Engineer: The binder covers a patch of strands and neighboring helices on a plasmid stabilization system protein from the Patescibacteria group.

The target is: MIIRSHRNFKKQFDKLTKSQKNKFKERSNIFLQDEFYPTLNNHALKGEYEGCRSINIGGDLRAIYKKSSEEILFIAIGSHSSLYG

The starting minibinder, 69 residues long, is: QLAEFYKEIRRRAEQGDAAGSGLALMAEQLIKDNPEKYEKVAEESEGASPKQQAKNLWDAAFDVIFGNQ

Predicted starting complex, target first:
């Protein structure tokens, strides 16, 4: 299992506040221990992000990832409105 | 020394320690993707508590995977 992030994710992550970056760090640690830990609110996405999943980072902040048999790829991170709106 | 630190993380993962499993994955990936950074973290972590070693490794791997290096 390999964990990677898309260039788009890195760009969006870089623009986050320090507090938001730290929150994602905490949530990604939880995610790696238990992908479906309840507070993550992990759910499948449809439409534009078909085949991807969303996890809650804190407040309105979400991270979007795609999982295959050998890879977890983080694709995007941002507020609900910035990701879908 | 690097080998012994890594063996301990794997041992915890094999015993069902979920935190150890995540760290083992991150360590393997860090070694593959940025071995220089792994070696630096191991040197800086020498003599530190197991908890601090795990945090240092996690922080380094996180930066490689999600950060702008």
């Amino acid at each position: 299992m390999i964990i990677r992030s898309h260039r788009n994710f890195k760009k969006q992550f870089d623009k986050l506040t320090k507090s938001q970056k730290n929150k994602f760090k905490e949530r990604s640690n939880i995610f790696l221990q238990d992908e479906f830990y309840p507070t993550l609110n992990n759910h499948a996405l449809k439409g534009e992000y078909e085949g991807c999943r969303s996890i809650n980072i804190g407040g309105d902040l979400r991270a979007i990832y795609k999982k295959s048999s050998e890879e977890i790829l983080f694709i995007a991170i941002g507020s609900h409105s910035s990701l879908y709106g | 020394q690097l080998a012994e630190f890594y063996k301990e993380i794997r041992r915890r993962a094999e015993q069902g320690d979920a935190a150890g499993s995540g760290l083992a994955l991150m360590a393997e990936q860090l070694i593959k993707d940025n071995p220089e950074k792994y070696e630096k973290v191991a040197e800086e972590s020498e003599g530190a508590s197991p908890k601090q070693q795990a945090k240092n490794l996690w922080d380094a791997a996180f930066d490689v995977i999600f950060g702008n290096q």

Analyst: Binder helices 2 and 4 meet that patch, which mixes hydrophobic and polar side chains. Every structure here is computed, and every binding verdict is a prediction from the modeled interface, not a measurement.

Engineer: In binder helix 4, F62 touches target F13, F24 and K25, and F66 touches target I3, S5, F9, F24 and F74. Does F62S/F66I improve recognition?

Analyst: No, predicted recognition worsens sharply, and no reliable pose emerges. Removing both rings probably leaves the target's aromatic cluster poorly covered.

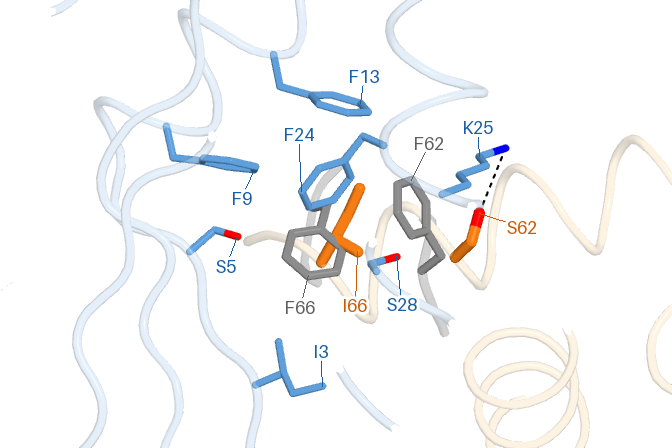
F62S/F66I near target F9, F13 and F24, with old side chains gray, new ones orange and target residues blue. Dashes in these pictures mark polar contacts in a single prediction; the text follows the consensus of the predictions, so the two can differ.

Engineer: Binder M26 rests against target L32. Does M26W/F62Q, which again replaces the ring beside target F24, improve or worsen binding?

Analyst: It is predicted to worsen it greatly. The binder's placement is uncertain; a bulky tryptophan or a polar glutamine could be responsible.

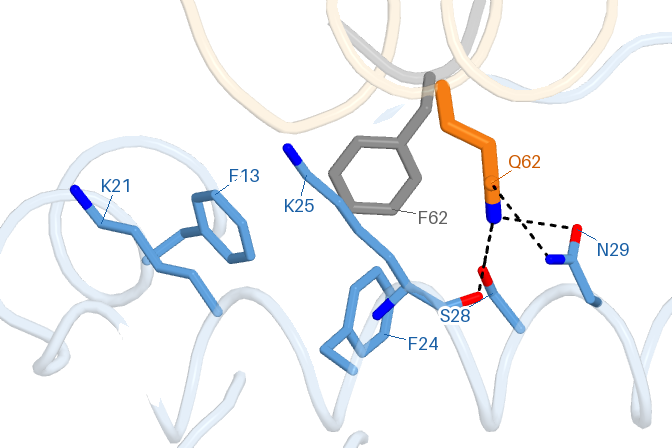
F62Q near target F13, F24 and K25.

Engineer: Binder A19 grazes target Q33, and W58 lies against target S28, N29 and L32. Is A19E/W58F neutral?

Analyst: No, it is predicted to be beneficial and becomes the baseline, the design we build on. E19 settles against target Q33, while F58 keeps the tryptophan's partners and adds target K25. The smaller ring may fit this helix better, though both mutations arrive together.

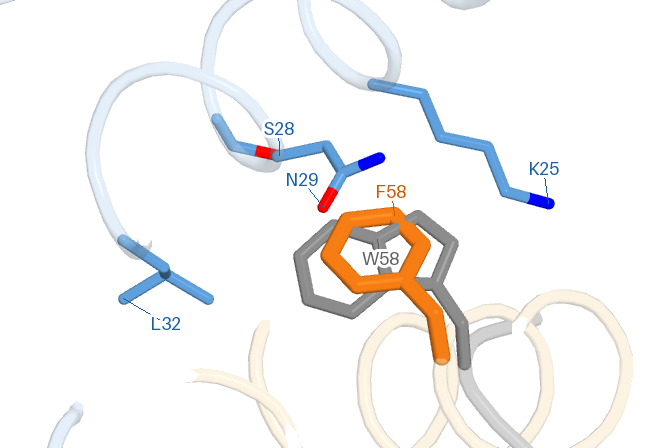
W58F near target K25, S28, N29 and L32.

Engineer: Binder G22 skims target L32, D59 forms a salt bridge with target K25, and F62 meets the aromatic cluster. How does G22F/D59W/F62Y stack up against the baseline?

Analyst: Far behind in the predictions, with no dependable pose. Three larger side chains may overcrowd the interface.

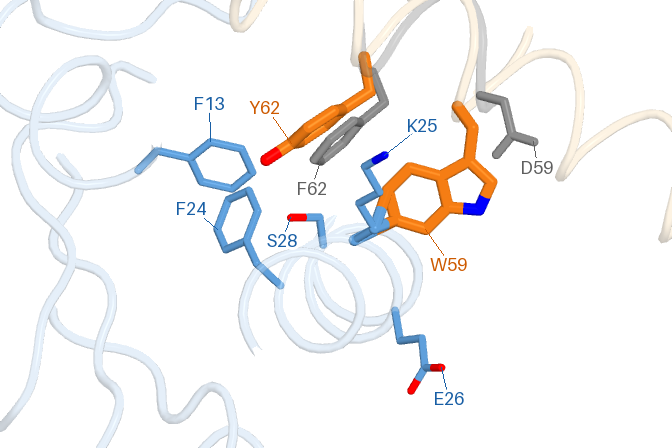
D59W/F62Y near target F13, F24 and K25.

Engineer: Binder A18 brushes target Q33, E19 leans on it, and F58 contacts target K25, S28, N29 and L32. Is A18S/E19A/F58W likely to strengthen binding?

Analyst: No, it is expected to weaken it. Neither S18 nor A19 holds a steady contact, although W58 gains a hydrogen bond to the target K25 backbone. This candidate reverses both accepted mutations, which plausibly explains the setback.

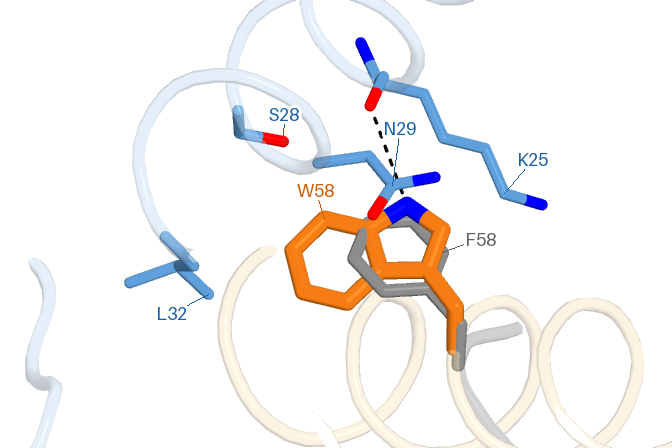
F58W near target K25, S28, N29 and L32.

Engineer: Binder K32 just reaches target I2, and F62 still covers target F13, F24 and K25. Does K32W/F62S enhance binding?

Analyst: No, predicted binding falls steeply, without a trustworthy pose. Serine probably suits that hydrophobic site poorly, but the tryptophan may contribute.

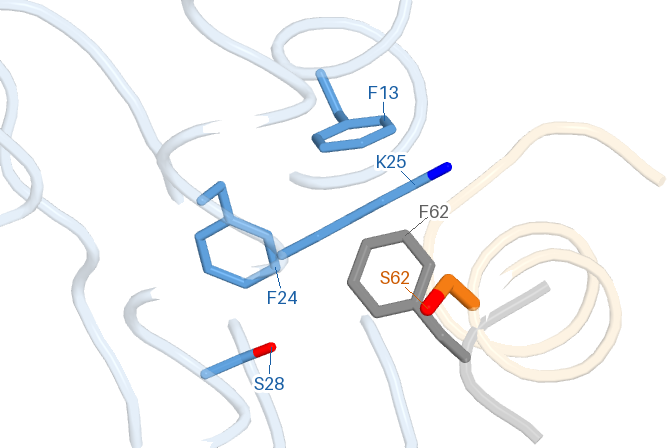
F62S near target F13, F24 and K25.

Engineer: A18S/F58H/F66N alters the alanine by target Q33, the ring along the target helix, and the ring touching target S5, F9, F24 and F74. Does recognition improve?

Analyst: No, modeled recognition is much worse, and the binder has no clear placement. Swapping two phenylalanines for polar residues likely sacrifices hydrophobic burial.

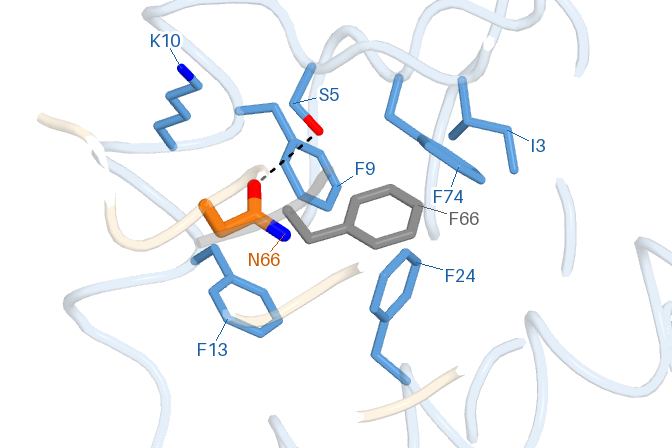
F66N near target S5, F9, F24 and F74.

Engineer: Binder G20 has no steady target contact, while D59 pairs with target K25. Does G20A/D59N improve or worsen binding?

Analyst: It improves predicted binding and becomes the baseline. N59 hydrogen-bonds to target K25 in place of the salt bridge, and F58 loses target S28 and L32, so contacts alone don't explain the gain. A20 stays off the target but may stabilize helix 2, since alanine favors helices more than glycine does.

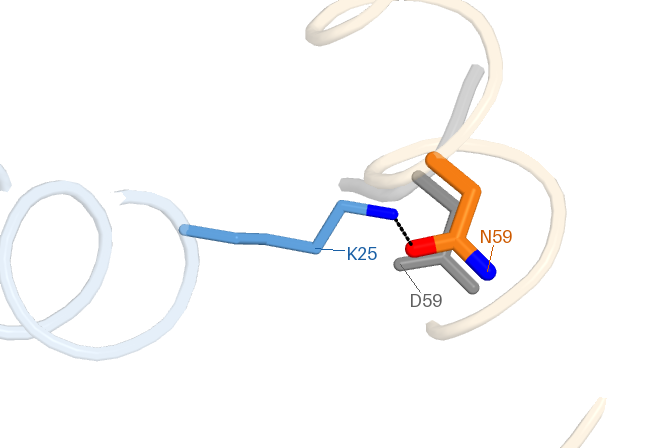
D59N near target K25.

Engineer: Is F62V alone, replacing the ring against target F13, F24 and K25, a neutral change?

Analyst: Yes, it is predicted to be about neutral, so the baseline keeps F62. Valine holds target F24 and K25 but loses F13, while binder F58 regains target S28 and L32. A smaller hydrophobic side chain apparently suffices.

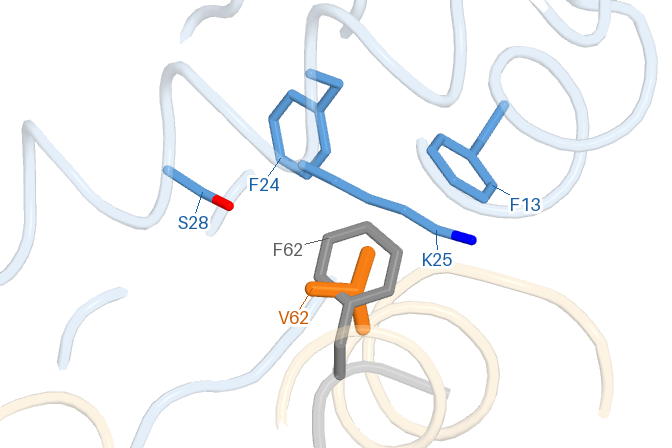
F62V near target F13, F24 and K25.

Engineer: Binder A18 now rests on target Q33. I65 touches target I3 and R4, with backbone hydrogen bonds to target S5 and K10. How does A18H/I65Y compare with the baseline?

Analyst: It is predicted to fall far behind. H18 hardly reaches target Q33, and Y65 retains only the bond to target S5. Tyrosine may not fit against the strand as isoleucine does, though histidine could share the blame.

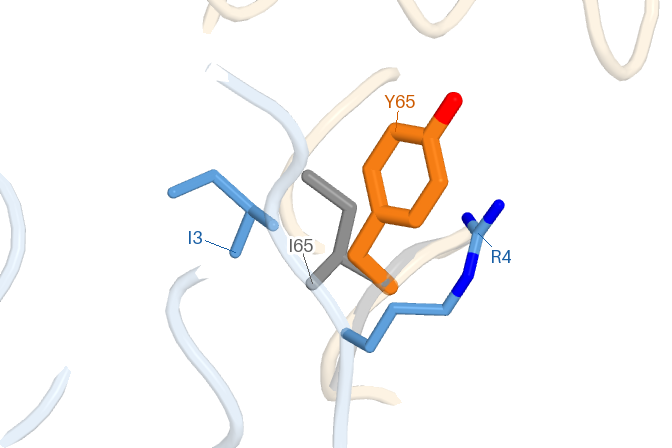
I65Y near target I3 and R4.

Engineer: Binder E19 lies against target Q33. Is E19A likely to strengthen binding?

Analyst: No, it is predicted to be roughly neutral, and E19 stays. Alanine also touches target Q33, so the charge seems dispensable. That hints that W58F drives the earlier gain, although the background differs.

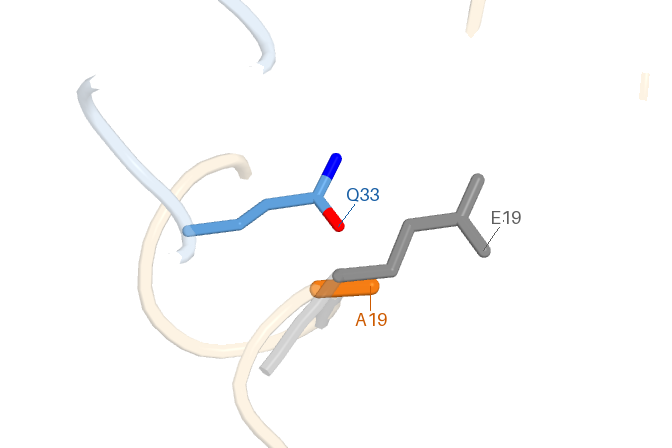
E19A near target Q33.

Engineer: Binder E19 touches target Q33, G22 skims target L32, and F58 meets target K25 and N29. Does E19N/G22L/F58Y enhance binding?

Analyst: No, it greatly reduces predicted binding. L22 reaches target L32 and Q33, and Y58 adds hydrogen bonds to the target helix, but binder A18 and N19 loosen from target Q33. Leucine may wedge the helices apart, or burying tyrosine's hydroxyl may cost more than its bonds repay.

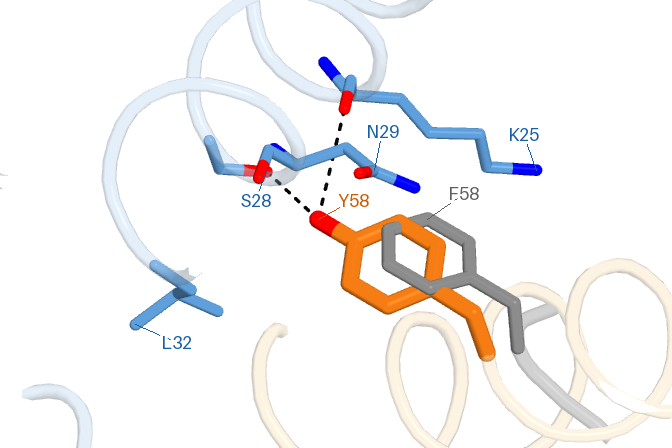
F58Y near target K25, S28, N29 and L32.

Engineer: Binder G22 still skims target L32. Q29 touches target I2 and I3 and hydrogen-bonds to the I3 backbone, while loop residue G67 makes a backbone hydrogen bond to target K10. Does G22A/Q29H/G67S improve recognition?

Analyst: Yes, predicted recognition improves, and this candidate becomes the baseline. A22 nestles against target L32, and H29 preserves glutamine's contacts, though binder positions 65 and 67 lose their bonds to target K10. Alanine may fill a small gap, but no mutation is isolated.

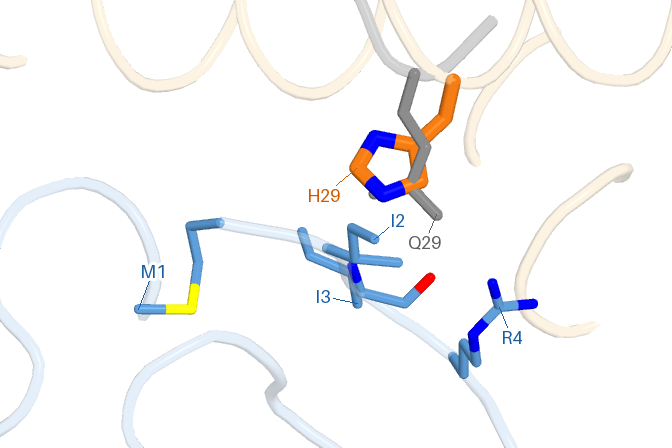
Q29H near target I2 and I3.

Engineer: Binder E19 contacts target Q33, while I65 covers target I3 and R4 and bonds to S5. Does E19R/I65K improve or worsen binding?

Analyst: It worsens predicted binding severely. R19 only grazes target Q33. K65 touches target I3 and bonds to its backbone, but loses R4 and S5. A positive charge beside the target's arginine is plausibly unfavorable, though either mutation could matter.

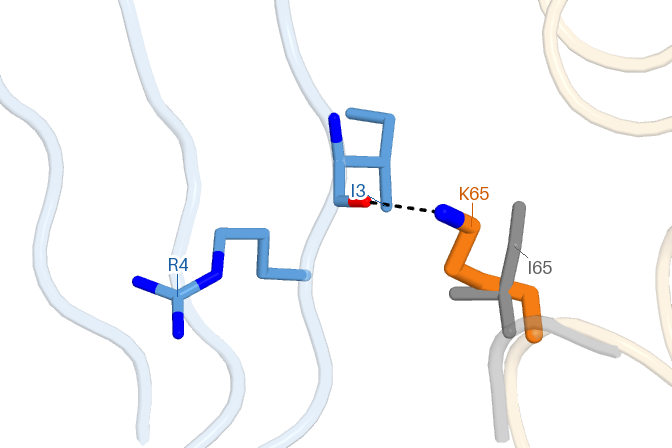
I65K near target I3 and R4.

Engineer: Binder H29 holds target I2 and I3, and loop residue A48 has no steady target contact. Is H29N/A48L neutral?

Analyst: Yes, about neutral in the predictions, so the baseline stands. Asparagine keeps those contacts, including the backbone bond, and L48 stays clear. Binder K32 gains target I2 and binder D33 forms a salt bridge with target R4, without evident benefit. Position 29 seems to accept several hydrogen-bonding side chains.

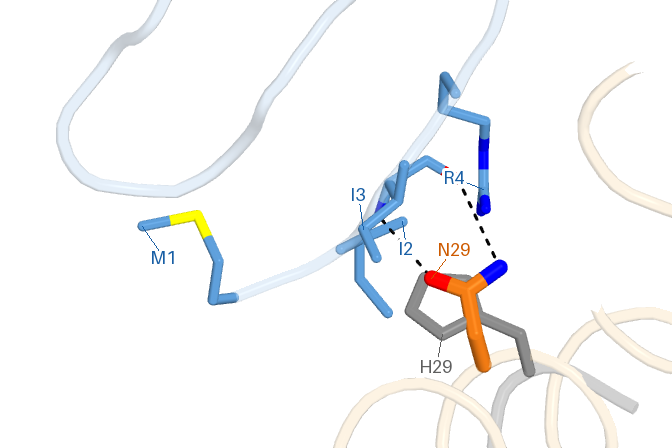
H29N near target I2, I3 and R4.

Engineer: In this baseline, binder F62 still touches target F13, F24 and K25. How does F62V stack up here?

Analyst: Ahead on predicted binding, so it is kept. Valine again gives up target F13, but now binder F66 takes it over. Binder D63 forms a salt bridge with target K25 as N59 loses its hydrogen bond there, and F58 trades target K25 for L32. This repacking may explain why a previously neutral mutation now helps.

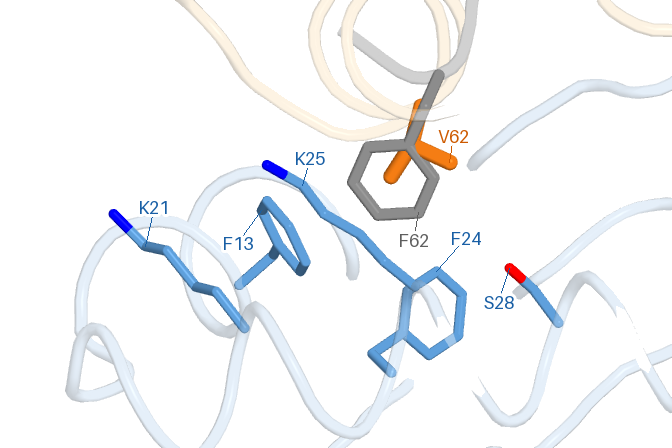
F62V near target F13, K21, F24 and K25.

Engineer: Which design is best overall?

Analyst: The one carrying A19E/G20A/G22A/Q29H/W58F/D59N/F62V/G67S. It is predicted to bind far better than the start, with a confidently modeled interface in which loop residues S67 and N68 also hydrogen-bond to target D14.

Its sequence is: QLAEFYKEIRRRAEQGDAEASALALMAEHLIKDNPEKYEKVAEESEGASPKQQAKNLFNAAVDVIFSNQ

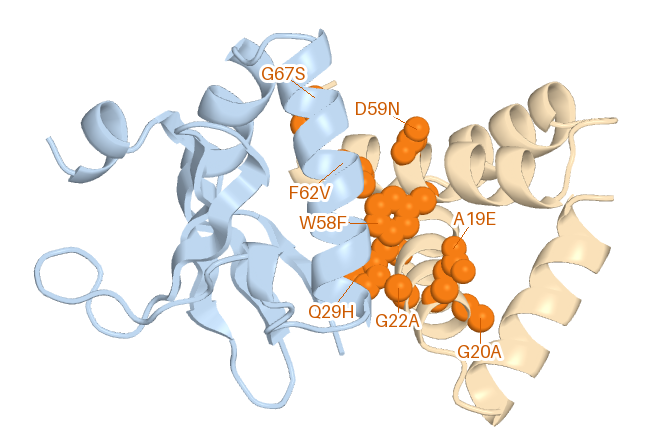
The final complex, with the target pale blue, the binder pale orange and side chains that differ from the start as orange spheres.

Engineer: What does this target want from a binder?

Analyst: The predictions favor a hydrophobic face on binder helix 4: F66 in the target's aromatic cluster, I65 against target I3 and R4, and phenylalanine at 58 along the target helix. At binder position 62, valine matches or beats phenylalanine depending on the rest of the sequence. Target K25 has an acidic partner in the best design, but that partner need not sit at 59.

On binder helix 2, they favor alanine at 20 and 22, and a side chain at 29 that hydrogen-bonds to the target I3 backbone. Binder L25 and M26 supply further hydrophobic contact, and the charge on E19 looks optional.

They disfavor candidates with polar residues at binder 62 or 66, tyrosine or lysine at 65, or bulk at 22, although each of those warnings comes from combined mutations. Extra hydrogen bonds alone do not ensure better predicted binding; a close hydrophobic fit appears to matter more.